# A nanobody against an FeS cluster biogenesis domain-containing protein

Target, an FeS cluster biogenesis domain-containing protein from Bacillaceae: MKLEISQEAAQWYKEELELQANQSLRLFVRYGGVGGLQPGFSLAVKPEQPKEPLTQTSKEEITFYIEEEDSWYFDGHDLTVKYDASLDEPSFDYNETA

Starting nanobody: QVQLQESGGGLVQPGGSLRLSCAASGRTYSIVEGSWFRQAPGKEREFVAVARWSLGITFYADSVQGRFTVSRDDAKNTVYLQMNSLKPEDTAVYYCAILVRLRNGGYIEYWGQGTQVTVSS

This is the structural model for those sequences.
Amino acid sequence: MKLEISQEAAQWYKEELELQANQSLRLFVRYGGVGGLQPGFSLAVKPEQPKEPLTQTSKEEITFYIEEEDSWYFDGHDLTVKYDASLDEPSFDYNETA
Amino acid sequence: QVQLQESGGGLVQPGGSLRLSCAASGRTYSIVEGSWFRQAPGKEREFVAVARWSLGITFYADSVQGRFTVSRDDAKNTVYLQMNSLKPEDTAVYYCAILVRLRNGGYIEYWGQGTQVTVSS
């Protein structure tokens, strides 16, 4: 699976979480919530150092990544993190892997 | 932005009690979880407790079950950890984390900077 993030979304997280250059931000799967790719689960974000990254990308001097243990959640999809200007928030687009 | 400030730590004798507070400030959209972790010197950070208010669930690490209680005050955007029957093994820096739901349905986990708890005779 592939992880992409727009510059605007990366900047939003950097400012929101006051991240320093070379810090890492994990996108991780949690039980519960709504609006996720699979029912009963949702995607969350936290500052954390990588252990066994499945995929990663760098933008705004921040590393964004997904861990191997969460690979099951994406099930043939790639993730694009965009910025929603109308809500002033990031948004998640799940796209089937070609 | 959301900022977390932990307080209530300190030195206490074995068998004593402390109440940790974690006050959230800034744009606190919708707090759906409050959790506590701890890190003793030379060890990795470990889970202590979580309250998931949207699901009505609380869960505790085995080592603290029956002694610690997690709670919140929504009016103050504050999460608490009541620690009773403290043991020397509970000595650690305690960290608060909150989970906030965004309007787009994503979630962010924010972390405090920690408060020291020392249990010593």

The target site spans a helical patch (W12, Y13, E16, L17), a strand surface (R30, Y31, S42 to K46) and an acidic stretch around E89. The nanobody lays its CDR3 across all three, pairing its backbone with that of target V45.

All mutations are in the binder, and numbering runs sequentially along each chain, without an antibody scheme. The structures are computed, and every statement about binding rests on prediction rather than measurement. Each variant is built on and compared with the current lead, initially the starting nanobody.

## Y29F + R52H + L55I

Binder Y29 grazes target E89, while R52 brushes target Y31 and L55 rests against it. Computed binding holds steady, and the starting design stays. None of the replacements keeps a stable contact. The old contacts may matter little, or a new salt bridge from binder R27 to target E16 may compensate.

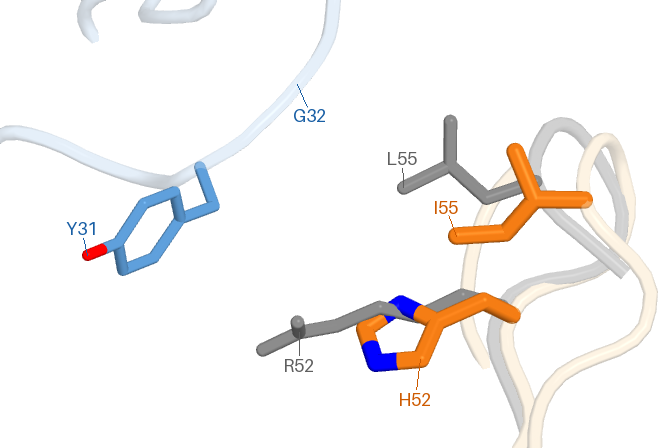
L55I and R52H near target Y31 and G32, with old side chains gray, new ones orange and target residues blue. In every panel, a dashed line is a polar contact in that particular model; a bond that most other predictions lack is treated as absent in the text.

## R27Y + E33L + R103K

Binder R27 skims target D88, E33 pairs with target R30, and R103 engages target L87 and E89. Computed binding goes down. Y27 and L33 find no steady partner, and K103 retains only target E89, without a salt bridge. The lost charge pairs are a plausible cause.

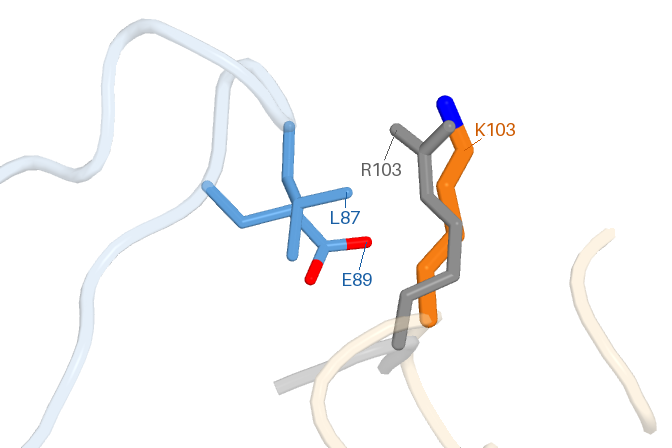
R103K beside target L87 and E89.

## S54D + R103L + N104T

Binder S54 has no steady partner, R103 contacts target L87 and E89, and N104 hydrogen-bonds to target E89 and P90. Computed binding goes up, making this variant the current lead.

D54 forms a salt bridge with target R30 and a hydrogen bond to the G33 backbone. L103 gives up arginine's salt bridge but still lies against target L87 and E89. T104 preserves the hydrogen bonding and nestles among target D84, L87, E89, P90 and S91. The new charge pair and broader packing may both contribute.

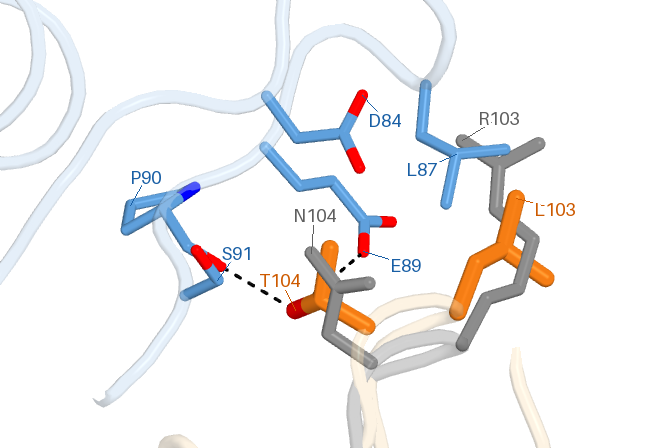
N104T and R103L with target D84, L87, E89, P90 and S91.

## T28P + L102F + Y107P

Binder T28 makes no lasting contact, and L102 touches target W12 and E89. Y107 covers target G33, S42 and A44 and hydrogen-bonds to the nearby backbone. Computed binding is little changed, so the current lead stays. F102 keeps leucine's partners, while P107 retains target A44 and the V45 backbone bond, suggesting that the tyrosine ring is dispensable.

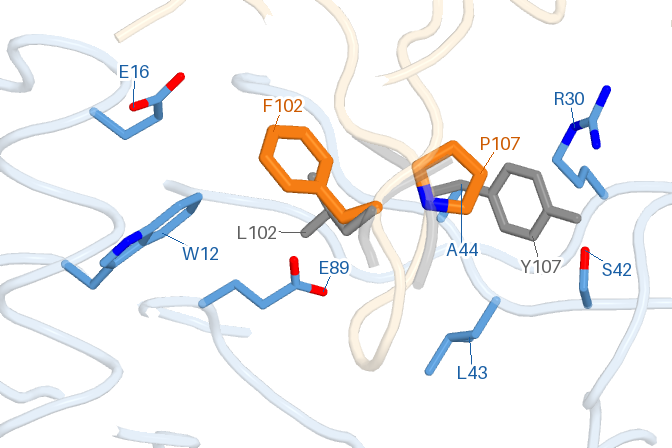
Y107P and L102F with target W12, S42, A44 and E89.

## T104I + G106V + I108Y

Binder T104 hydrogen-bonds to target E89 and P90, G106 grazes target L43 and F92, and I108 sits against target W12, Y13 and L17. Computed binding falls sharply. No reliable bound arrangement emerges, so contacts cannot explain the result. Crowding by Y108 and loss of the threonine hydroxyl are both possibilities.

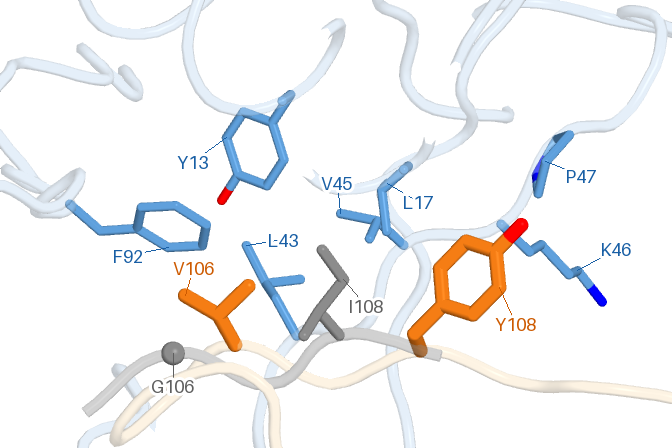
I108Y and G106V near target Y13, L17, L43 and F92.

## G106V

Binder G106, in faint contact with target L43 and F92, now changes alone. Computed binding stays level, and glycine is kept. Valine fits against target S91 and F92, while binder Y107 loses its backbone bond to target L43. The preceding drop therefore probably involves T104I, I108Y or both.

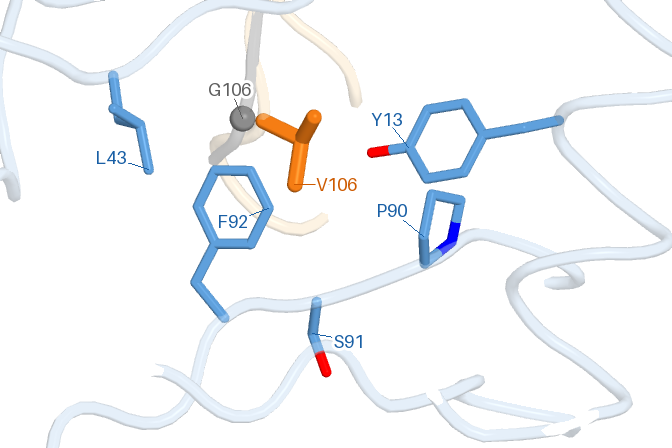
G106V beside target L43, S91 and F92.

## R101P + G106T + Y107K

Binder R101 brushes target V34, G106 skims target L43 and F92, and Y107 covers target G33, S42 and A44. Computed binding goes down steeply. P101 has no stable contact, T106 meets target F92, and K107 hydrogen-bonds to target G32 and S42. Binder D54 and L99 both lose target R30, perhaps because lysine brings a like charge near it or proline distorts the loop.

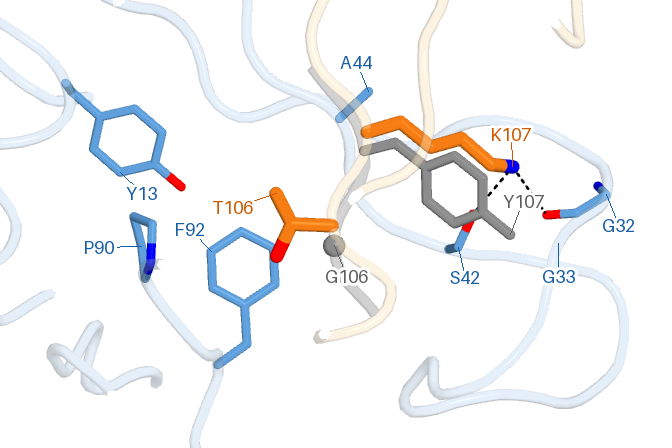
Y107K and G106T with target G32, S42, A44 and F92.

## L55I

Binder L55 leans on target Y31 and G32. The mutation leaves computed binding about the same and is not kept. Isoleucine reaches only target Y31, so the G32 contact seems minor.

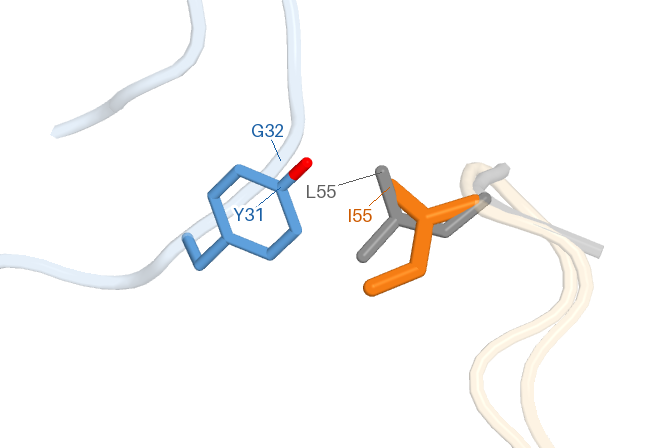
L55I beside target Y31 and G32.

## R52Y + G106V + Y107E

In the current lead, R52 has no steady partner, G106 grazes target L43 and F92, and Y107 lies over target G33, S42 and A44. Computed binding rises, and all three mutations are carried forward.

E107 forms a salt bridge with target R30 and a hydrogen bond to S42, keeping the V45 backbone pairing. Y52 settles against target Y31 and G32, and V106 against target P90, S91 and F92. Since G106V alone is neutral, the gain likely comes from positions 52 and 107, which add aromatic packing and make the binder more negative near target R30.

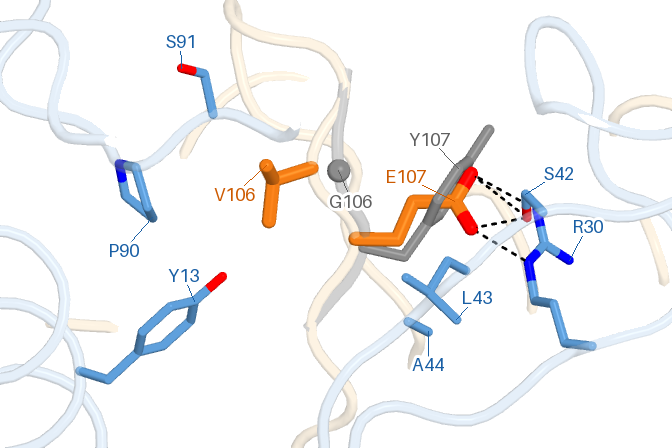
Y107E and G106V with target R30, S42, A44, P90 and S91.

## L55S + V106I + E107L

Binder L55 touches target Y31 and G32, V106 lines target P90 to F92, and E107 bonds to target R30 and S42. A large drop in computed binding follows. S55 disengages, while I106 keeps valine's partners. L107 touches target R30 but cannot balance its charge, and binder D54 also loses its salt bridge there. Weaker charge pairing is the likely cost.

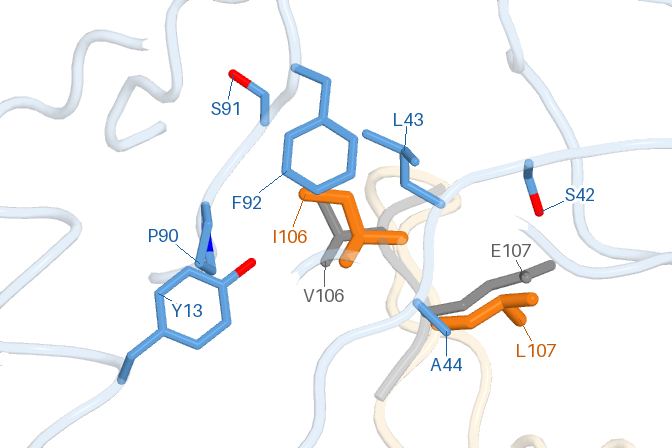
E107L and V106I with target S42, A44, P90 and F92.

## L102I

Binder L102 rests on target W12 and E89. With isoleucine, computed binding goes down. The side chain leaves both partners for target E16, and binder L103 loses target L87. As the two side chains are isomers, shape appears decisive: branching next to the backbone may keep isoleucine off the tryptophan.

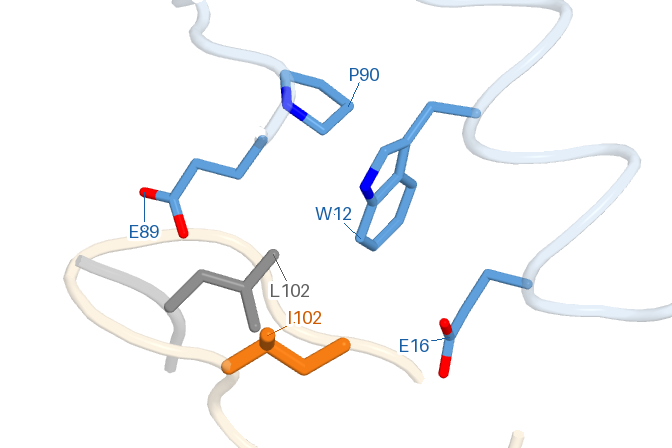
L102I among target W12, E16, E89 and P90.

## L99Q + L103Y + E109A

Binder L99 contacts target R30 and A44, L103 target L87 and E89, and E109 target F28 and K46. Computed binding drops a long way. Y103 keeps leucine's contacts, but Q99 loses target A44, and A109 retains only its backbone bond to target V45. Thinner packing over the strands may be responsible.

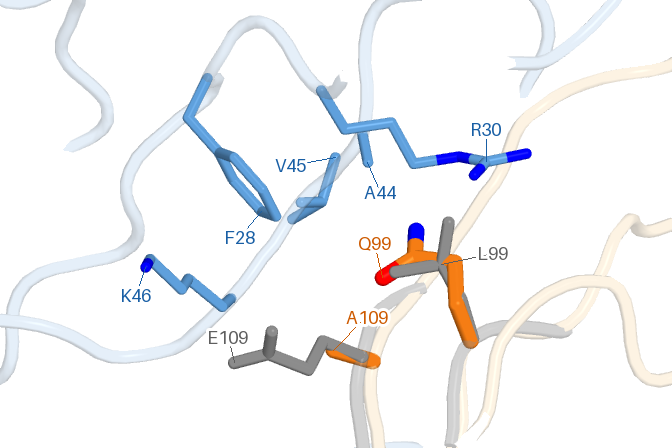
E109A and L99Q with target F28, R30, A44, V45 and K46.

## L99I

Binder L99 sits against target R30 and A44. Computed binding goes up, and the variant becomes the current lead. I99 has the same partners, while binder L102 gains target P90. The gain belongs to this mutation, although the contacts explain it only partly; isoleucine may seat CDR3 more snugly.

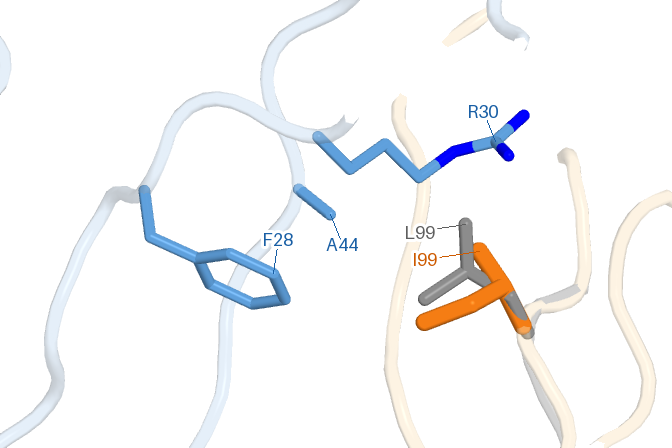
L99I beside target F28, R30 and A44.

## Y52F + D54L + L102Y

Binder Y52 meets target Y31 and G32, D54 target R30 and V34, and L102 target W12, E89 and P90. Computed binding hardly moves, and the current lead stands. F52 keeps its partners, L54 retains only target V34, and Y102 stays on target W12 while hydrogen-bonding to E16. The salt bridge from binder D54 seems either dispensable or compensated.

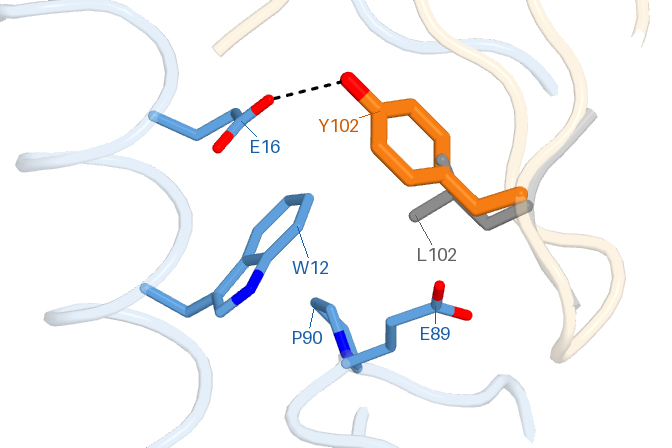
L102Y among target W12, E16, E89 and P90.

## D54S + I99M + E107Y

Binder D54 and E107 both pair with target R30, and I99 touches target R30 and A44. This combination sends computed binding far down. S54 has no stable contact, M99 additionally reaches target F28, and Y107 covers target R30, G33, S42 and A44. Removing both acids probably outweighs the added packing, though methionine may also cost something.

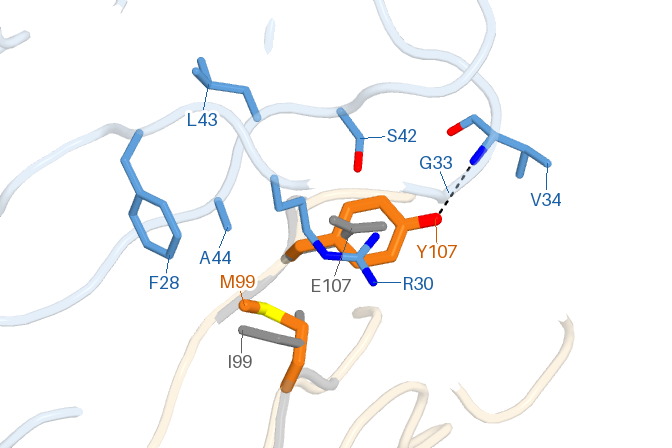
E107Y and I99M with target F28, R30, S42 and A44.

## Y52R + L103P + V106I

Binder Y52 lies on target Y31 and G32, L103 on target L87 and E89, and V106 along target P90 to F92. Computed binding declines sharply. R52 brings positive charge close to target R30. P103, lacking an amide hydrogen, loses the backbone bond to target E89, and I106 trades target S91 for Y13. Repulsion and the broken bond are plausible causes.

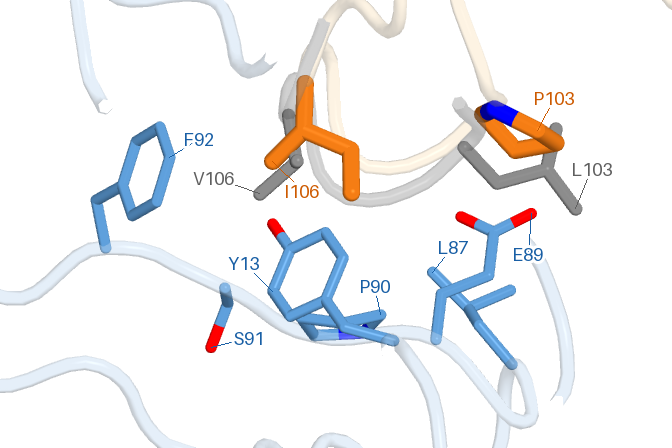
V106I and L103P with target Y13, L87, E89 and F92.

## V106G

Binder V106 lines target P90, S91 and F92. Restoring glycine makes no clear difference to computed binding, and valine stays. G106 only brushes target F92, again suggesting that valine's packing adds little.

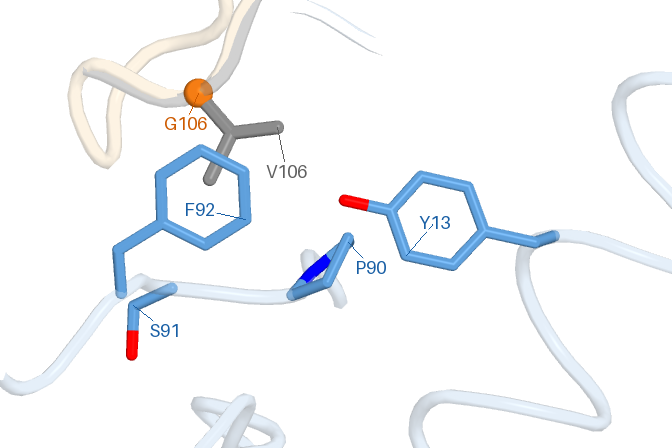
V106G near target Y13, P90, S91 and F92.

## L55I + L102F + E107P

Binder L55 touches target Y31 and G32, L102 target W12, E89 and P90, and E107 target R30, S42 and A44. Computed binding goes down heavily. I55 and F102 keep most of their contacts, but P107 holds only the backbone bond to target V45. All three residues appear earlier in neutral variants, where proline replaces tyrosine, so losing glutamate is the likeliest cause.

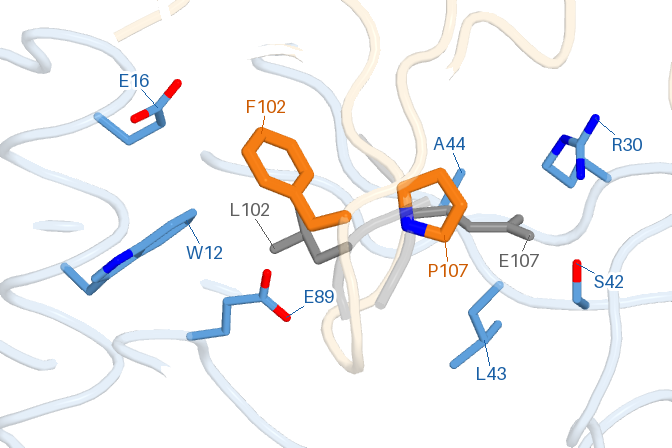
E107P and L102F with target W12, R30, S42, A44 and E89.

## D54L + L103Q + I108W

Binder D54 pairs with target R30, L103 touches target L87 and E89, and I108 fits against target W12, Y13 and L17. The fall in computed binding is large. L54 loses the salt bridge, Q103 keeps leucine's contacts, and W108 leaves target Y13 while reaching E16 and V45. Because D54L is tolerated in another combination, tryptophan's bulk is the main suspect.

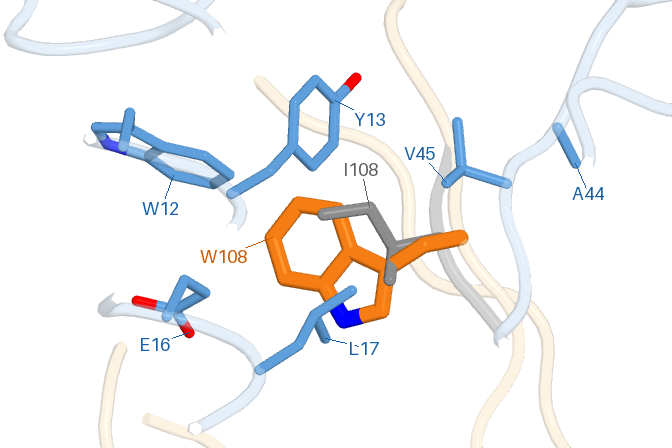
I108W among target W12, Y13, E16, L17 and V45.

## The final design

The best design carries R52Y + S54D + L99I + R103L + N104T + G106V + Y107E. Its computed binding is far above that of the starting nanobody, and its interface is predicted with confidence.

Final sequence: QVQLQESGGGLVQPGGSLRLSCAASGRTYSIVEGSWFRQAPGKEREFVAVAYWDLGITFYADSVQGRFTVSRDDAKNTVYLQMNSLKPEDTAVYYCAIIVRLLTGVEIEYWGQGTQVTVSS

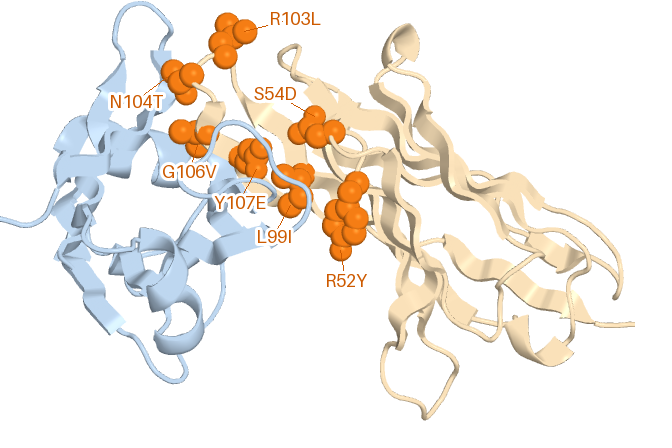
The final complex, with the target pale blue, the binder pale orange and side chains that differ from the start as orange spheres.

## What this target wants

Around target R30, the predictions favor acidic side chains, most clearly binder E107, accompanied by E33 and the more replaceable D54. Variants with lysine at 107, or arginine restored at 52, fare poorly. An aromatic residue at binder position 52 appears to suit target Y31 and G32.

In CDR3, the predictions favor particular nonpolar shapes: isoleucine at 99 against target R30 and A44, and leucine over isoleucine at 102 against target W12. Single mutations support both preferences. Combined mutations suggest that 102 also accepts an aromatic ring, whereas 108 is better left as isoleucine than enlarged against the helix.

The favored designs also keep backbone hydrogen bonds from binder 103 and 104 to target E89, and from binder 107 and 109 to target V45. They retain the polar side chains of binder T104 and E109 and avoid proline at 103. Binder position 55 accepts leucine or isoleucine, and 106 glycine or valine, with little change in computed binding.